The target is an ISAs1 family transposase from Micromonospora: MPMLDTLDLAGAVITADALHTQREHARWLVEKKAGYVFVVKGNQKHLYRQVKALPWAKIPILDQTHDRGHGRHDIRRLQTVTCLGPLALDFPHASQALRIRRRRYNPATDRWSTITVYAITNLTAEQADPAELADWLRGHWSIEVLHHIRDTTYREDASRL

The starting binder is a 63-residue minibinder: MKWRRYRAYAPVRKGDKIVEASIEISVNEDDDKITDEKILEVFKFLVNRGPKDAKFELKEVKQ

Predicted starting complex, target first:
């Protein structure tokens, strides 16, 4: 606890999946001067409804990437909304909401699928551009696709660096 | 701009299964104020609700 009281995270950006998206974490990170990018899913029902209700249909696509490797095609389109006034979110320090629509070609089934993901950040449009936001969330996507711990065994890798 | 990236994985219970939850910390490549010790403390704070004897895996992600 005492070491955490003097922690300064200016210049760091923390990305977390929806299981870790919590108001206490957001307040703590901002107190330490960090940026956050948190994925929002239905486990946060009120926040999720607010983010989904934003006027995404009127927001232009601000970043688009194509990833074509090893038989896979992924197209990602990012939209951002500044959360002010009537668009404010009930979450600490939320400044922008993000929507990423990901189309993925599955060569095994010869079909395209579309996944929509929402996120929020305390970073303003002046602090982080759309390409940076998309890049931080791209790393998070890789983890989401292929992770699993065995039901009876936690894989032990040291919690040291 | 280039970033040093670290990922931590922590087990959490979802139904009858234990699944990995993840946190990623990105720091400016030239920043030497954010040490590995600080990064580990952030992960410990954010994932303090894992199973009692869970261990964190910390990996630097290269770009």
């Amino acid at each position: 606890m005492p070491m955490l009281d003097t922690l300064d995270l200016a210049g760091a950006v923390i990305t977390a999946d929806a299981l870790h998206t919590q108001r206490e974490h957001a307040r703590w990170l901002v107190e330490k001067k960090a940026g956050y990018v948190f994925v929002v899913k239905g486990n946060q029902k009120h926040l999720y409804r607010q983010v989904k209700a934003l006027p995404w249909a009127k927001i232009p696509i601000l970043d688009q990437t194509h990833d074509r490797g090893h038989g896979r095609h992924d197209i990602r389109r990012l939209q951002t909304v500044t959360c002010l006034g009537p668009l404010a979110l009930d979450f600490p320090h939320a400044s922008q909401a993000l929507r990423i629509r990901r189309r993925r070609y599955n060569p095994a089934t010869d079909r395209w699928s579309t996944i929509t993901v929402y996120a929020i950040t305390n970073l303003t449009a002046e602090q982080a551009d759309p390409a940076e936001l998309a890049d931080w969330l791209r790393g998070h996507w890789s983890i989401e696709v292929l992770h699993h711990i065995r039901d009876t065994t936690y894989r032990e890798d040291a919690s040291r660096l | 701009m280039k970033w040093r990236r670290y990922r931590a994985y922590a087990p959490v219970r979802k139904g009858d299964k234990i699944v990995e939850a993840s946190i990623e910390i990105s720091v400016n490549e030239d920043d030497d104020k954010i040490t590995d010790e600080k990064i580990l403390e952030v992960f410990k704070f954010l994932v303090n609700r894992g199973p009692k004897d869970a261990k964190f895996e910390l990996k630097e992600v290269k770009q």

The site is the exposed edge of a target strand, around V13 to T15, with the loops and helices beside it. The binder's second strand pairs with this edge, its helix lies against target L7, L9, H25 and W28, and its first strand reaches target D135, W136 and G139. All structures and effects on binding come from computer modelling, not from measurement.

Binder E24 shares backbone hydrogen bonding with target T15. What does E24P do?

It is predicted to destabilize the complex, and no reliable binding mode emerges. Proline lacks an amide hydrogen and fits poorly in a strand, so it probably disrupts the pairing. The starting design remains the current lead.

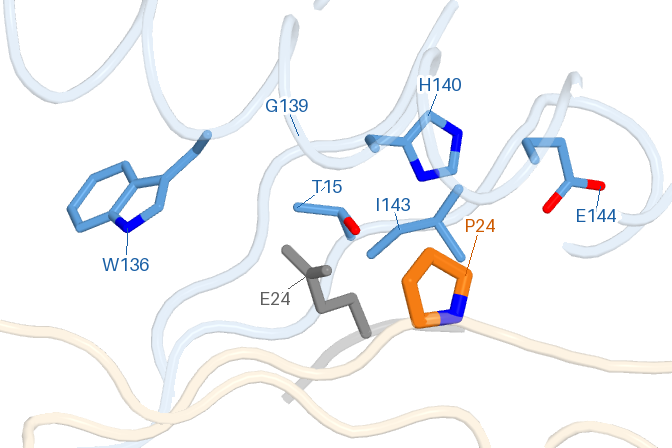
E24P near target T15, W136 and H140, with the old side chain gray, the new one orange and target residues blue. Each close-up shows one of several predicted models, with close polar atoms joined by dashes; some don't hold up in repeat predictions, and the text doesn't count them.

Binder F45, in the helix, rests against target H25 and W28. How does F45H fare?

Predicted affinity rises, and this variant becomes the current lead. The binder shifts, and H45 touches target L4 and W28, hydrogen bonding to the latter. A smaller ring with polar nitrogens may suit this spot better than a purely hydrophobic one.

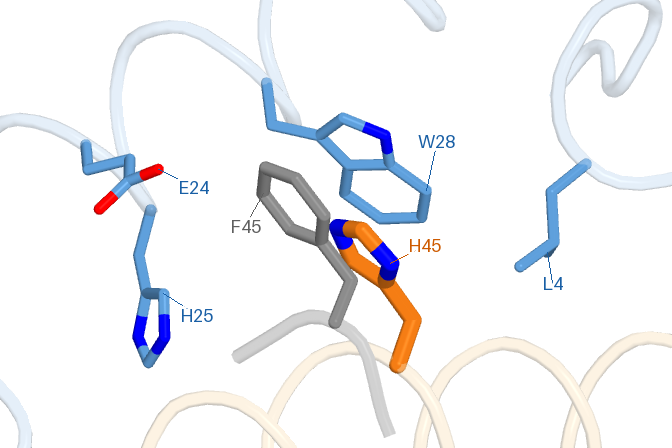
F45H beside target L4, H25 and W28.

Binder I25 lies against target I14, while binder L46 touches target H25 and W28 and hydrogen bonds to H25 through its backbone. What follows from I25K+L46M?

Computed binding goes down sharply, leaving no credible placement of the binder. Forcing a charged lysine against hydrophobic I14 is a plausible cause, although the methionine may contribute.

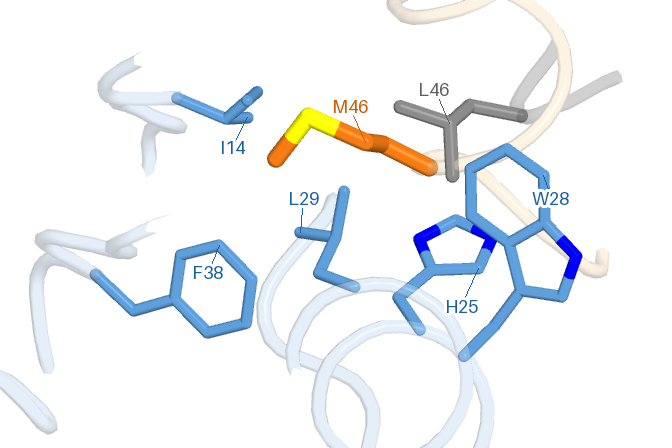
L46M near target I14, H25 and W28, with the variant laid onto the earlier pose.

Binder E24 still pairs with target T15, and binder K55 has no lasting target contact. What about E24Q+K55S?

The pair is predicted to stabilize the complex, and both replacements enter the current lead. Q24 keeps the backbone pairing and also touches target H140, while S55 stays clear. In the shifted pose, binder R7 hydrogen bonds to the backbone of H140. A neutral amide may sit here more comfortably than an acid, but neither replacement is tested alone.

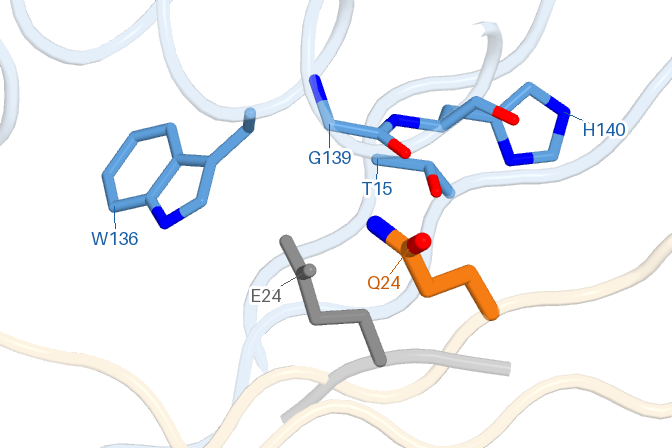
E24Q among target T15, W136, G139 and H140.

Binder F43 is a helix residue without consistent target contact. Does F43K matter?

It is predicted to be harmful. K43 does not engage the target either, yet the pose moves, and binder R7 loses target H140 while binder A21 loses target L19. The phenylalanine may support the binder's own fold.

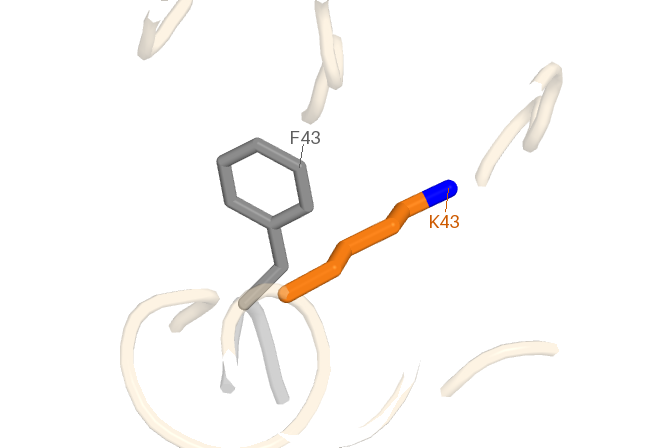
F43K, with no target residue close enough to be drawn.

Binder D36, in the helix, and L58, in the third strand, make no regular contact with the target. What is the effect of D36M+L58V?

Computed binding goes up, and the current lead takes on both. Neither new side chain engages the target, but the binder resettles: its A10 backbone hydrogen bonds to target H20, its V12 touches H20, and its K14 meets target L19, while its P51 leaves both. The benefit seems indirect and cannot be assigned to either replacement.

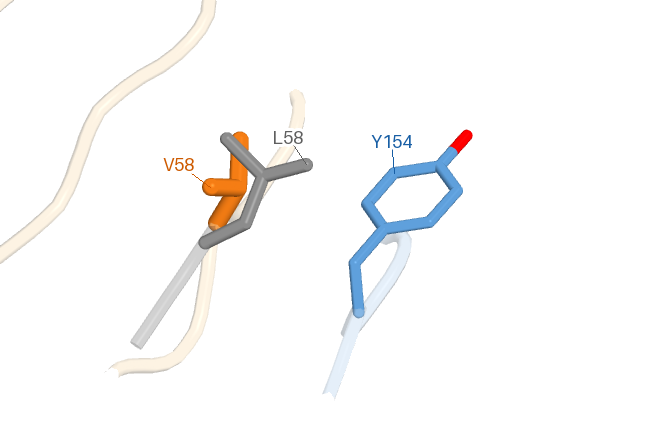
L58V near target Y154, with the old binder laid onto the new pose.

Binder I23 touches target H20, and binder E41 touches target L7. How does I23L+E41A compare?

It is predicted to be tolerated, with no clear gain, so the current lead stands. L23 keeps H20 and adds target A16, while A41 only grazes target M3 and L4. Leucine seems a fair substitute for isoleucine, though opposing effects could cancel.

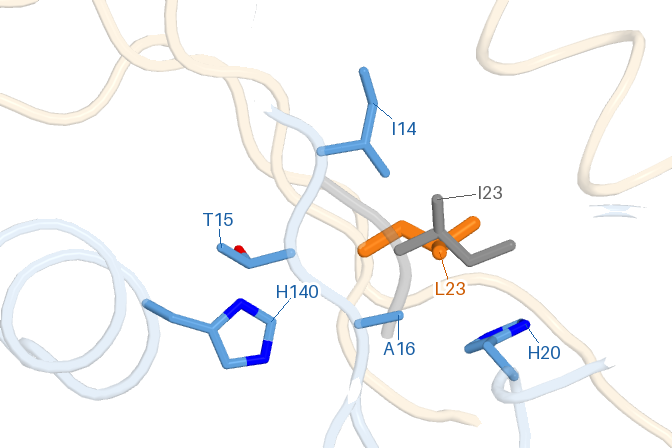
I23L beside target I14, A16 and H20.

Neither binder F43 nor K62, near the chain's end, stays in contact with the target. What happens with F43K+K62E?

Predicted affinity falls steeply. Both positions remain unengaged, but the pose changes and binder A10, V12 and K14 lose contacts with target H20 and L19. F43K was unfavorable alone in an earlier design, so it probably contributes; the share of K62E is unknown.

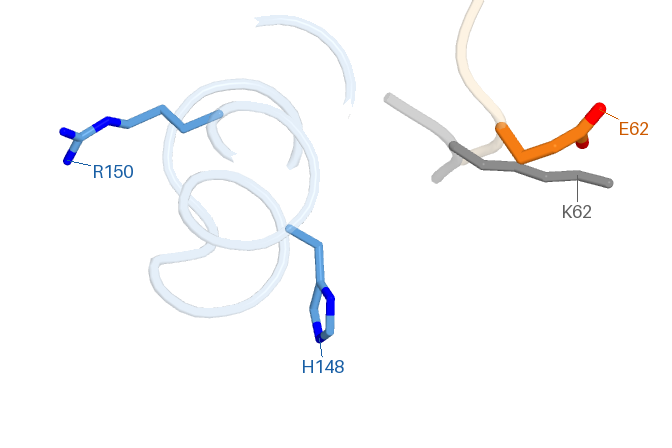
K62E near target H148 and R150.

Binder V12 sits against target L19 and H20, and binder K59 has no persistent target contact. What does V12K+K59A bring?

This variant is predicted to be damaging. K12 still touches both residues and A59 brushes target T152, but the backbones of binder A10 and A21 lose their hydrogen bonds to H20. A long, charged side chain may fit this patch less neatly than valine, though K59A could also matter.

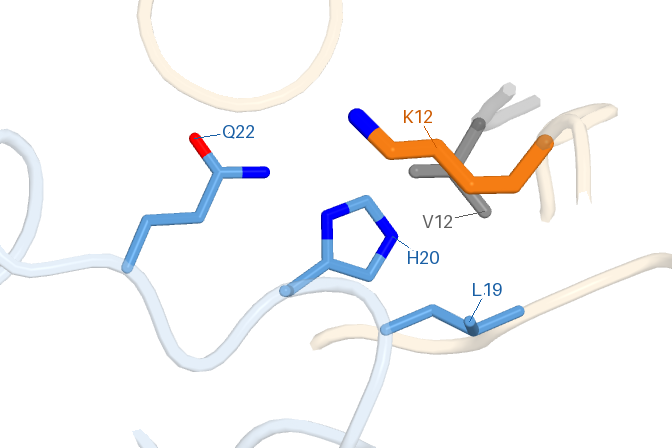
V12K beside target L19, H20 and Q22.

Binder A54 lies in a loop, with no settled target contact. How does A54N turn out?

Computed binding goes down. N54 finds no partner, while binder A10 and V12 lose target H20 and binder R49 loses target E24. The contacts do not explain how this loop causes those losses.

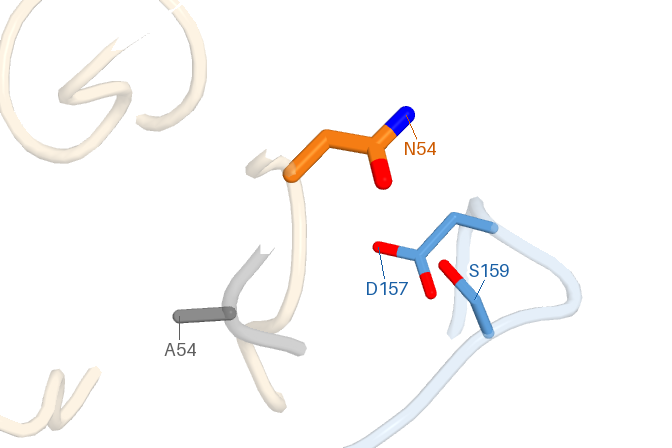
A54N near target D157 and S159, with the old binder laid onto the new pose.

Binder P11 just brushes target H20, and binder F56 has no stable target contact. What comes of P11F+F56Y?

The pair is predicted to destabilize the complex. Neither new ring engages the target, and in the altered pose binder A10 loses target H20, and binder V12 loses both L19 and H20. Proline may help shape this stretch, but its role is not isolated.

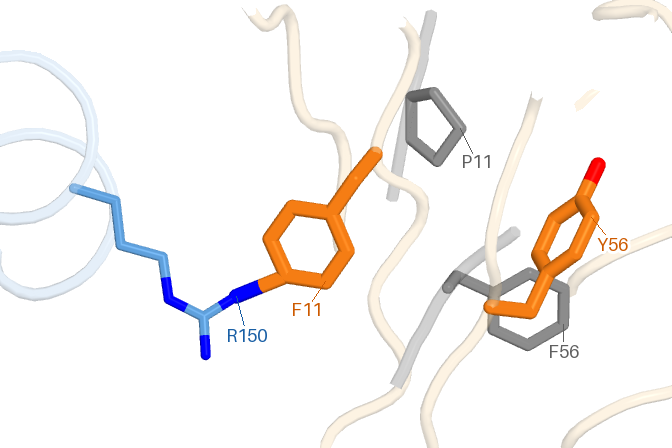
P11F+F56Y with target R150, the old binder laid onto the new pose.

Binder N28, in the second strand, lightly touches target G11. What does N28S change?

It is predicted to be harmless but no better, and is not kept. Serine makes the same faint contact, suggesting that either small polar residue serves at this margin.

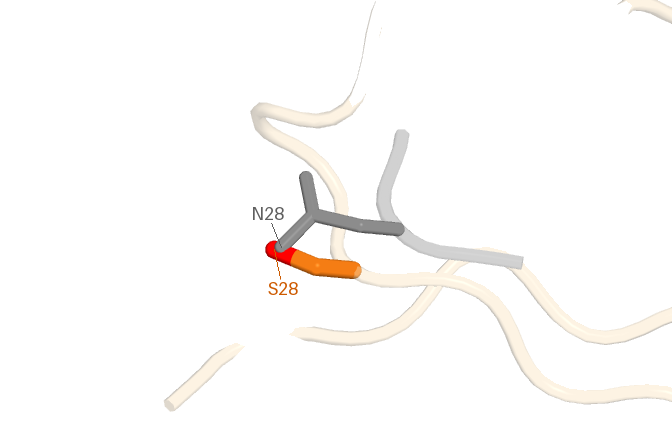
N28S, with no target residue near enough to be drawn.

Binder Q24 pairs with target T15 and leans on target H140. What if Q24N shortens it?

Predicted affinity holds about level, and Q24 stays. N24 preserves both interactions and adds a hydrogen bond to H140, while binder R5 comes near the like-charged target R138. An extra hydrogen bond need not yield a net gain.

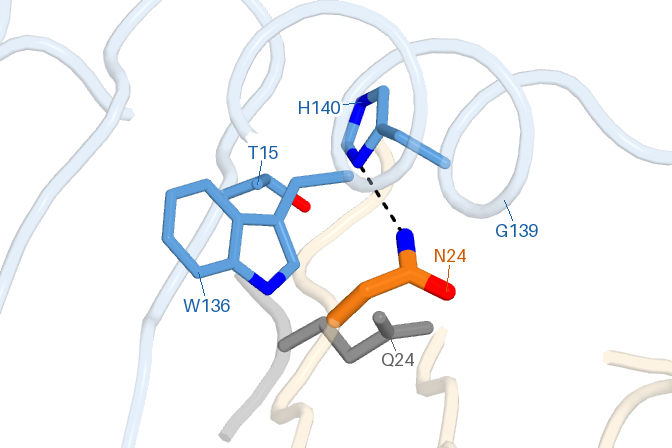
Q24N among target T15, W136, G139 and H140.

Binder H45 rests on target W28, while binder V58 makes no sustained target contact. How does H45Y+V58I perform?

Predicted affinity falls. Y45 touches target H25 and W28, as the original phenylalanine did, and I58 remains unengaged. The pose shifts, costing binder S22 a backbone hydrogen bond to target D17. This fits a preference for the smaller ring at 45, although V58I may share responsibility.

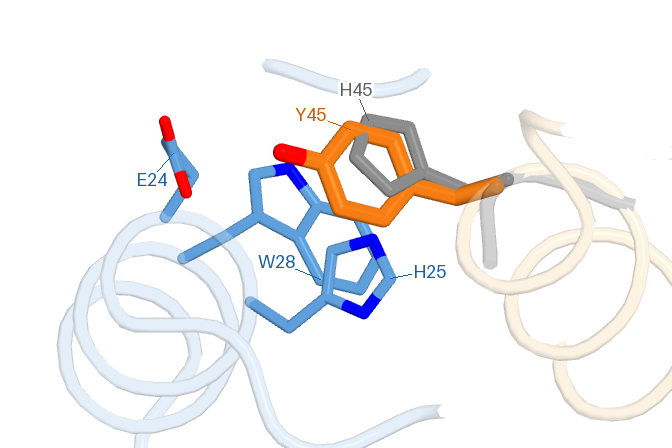
H45Y beside target E24, H25 and W28, with the old binder laid onto the new pose.

The backbone of binder A10 hydrogen bonds to target H20, and binder K14 touches target L19. What results from A10Y+K14V?

The combination is predicted to be harmful. Y10 lies against H20 and hydrogen bonds to it, but V14 hardly reaches L19. Binder V12 and A21 also lose contacts in this patch. Tyrosine may crowd its neighbors, valine may be too short, or both.

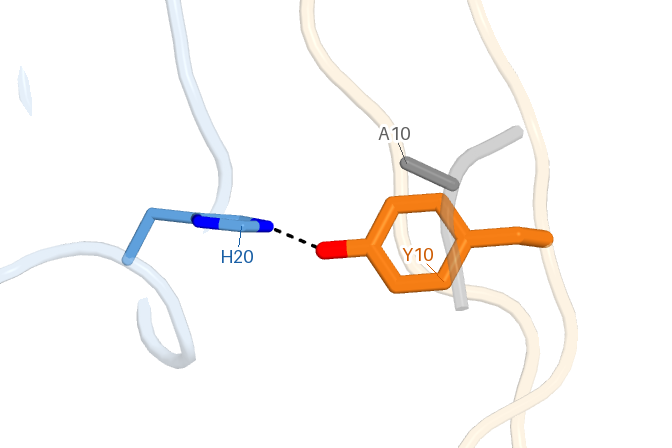
A10Y beside target H20.

Binder Q24 contacts target T15 and H140, and binder K38 touches target L7. What does Q24H+K38Y do?

Computed binding is about unchanged, and neither replacement is adopted. H24 keeps the pairing and hydrogen bonds to H140. Y38 spreads across target M3, L4, L7, D8 and L9, hydrogen bonding to the backbone of L7 and D8. Binder I34 loses target A12 as the pose shifts, but the contacts do not fully explain the lack of gain.

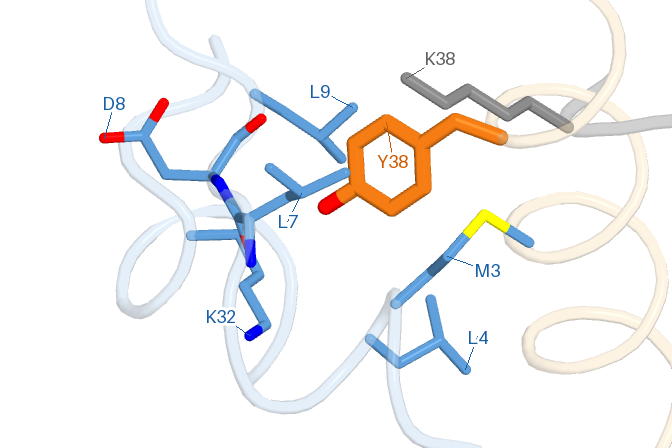
K38Y among target M3, L4, L7, D8 and L9.

Binder A21 touches target L19 and hydrogen bonds to target H20 through its backbone, while binder R49 lies against target E24 and H25. How does A21I+R49Y fare?

It is predicted to be severely damaging. Y49 keeps the same neighbors, but I21 only touches H20, and binder A10 and V12 lose their hold on the patch. Isoleucine may be too bulky here, and removing a positive charge beside target E24 may add to the cost.

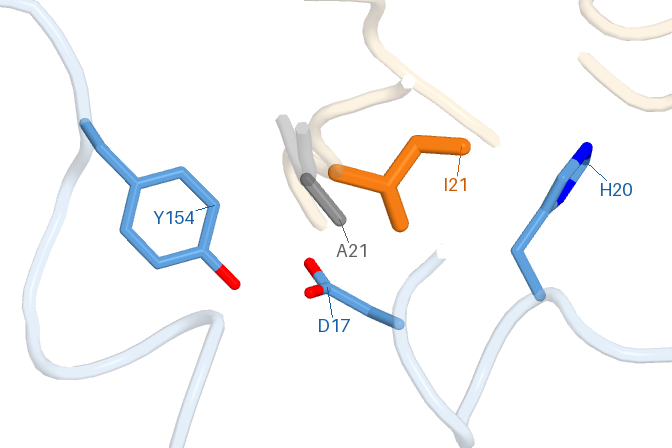
A21I near target D17 and H20, with the old binder laid onto the new pose.

The best design overall carries E24Q+D36M+F45H+K55S+L58V. Its modelled interface is confident, and its predicted binding is far better than that of the starting design.

Its sequence is: MKWRRYRAYAPVRKGDKIVEASIQISVNEDDDKITMEKILEVFKHLVNRGPKDASFEVKEVKQ

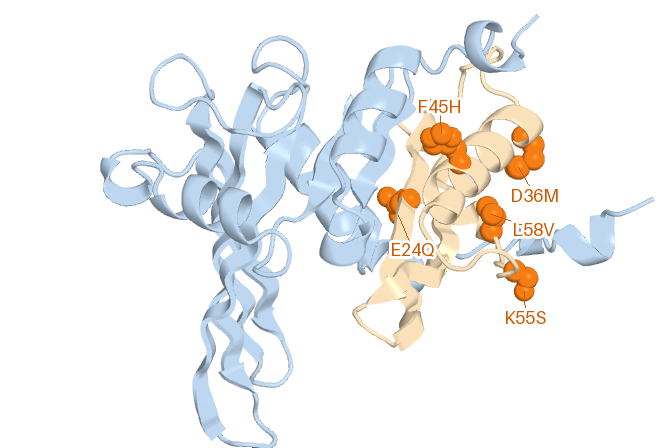
The final complex, with the target pale blue, the binder pale orange and side chains that differ from the start as orange spheres.

The predictions favor an unbroken binder strand, with positions 22, 24 and 26 pairing with target D17, T15 and V13. Position 24 suits a neutral polar side chain, and positions 23 and 25 suit aliphatic ones facing target H20 and I14. Around target L19 and H20, the favored arrangement has small residues at binder 10 and 21, valine at 12 and a long side chain at 14. In the helix, it has histidine at 45 against target W28, hydrophobic residues at 42 and 46, and arginine at 49 beside target E24. Binder W3 against target W136, R5 in a salt bridge with D135, and R7 bonded to the backbone of G139 and H140 complete the interface, though none is varied.

The predictions argue against proline at 24 and lysine at 43, even though 43 does not touch the target. Less certainly, because these come from paired replacements, they disfavor lysine at 12 or 25 and bulk at 10 or 21. Every variant that loses the backbone hydrogen bond from binder position 10 to target H20 has lower predicted affinity, so the models favor leaving that patch undisturbed.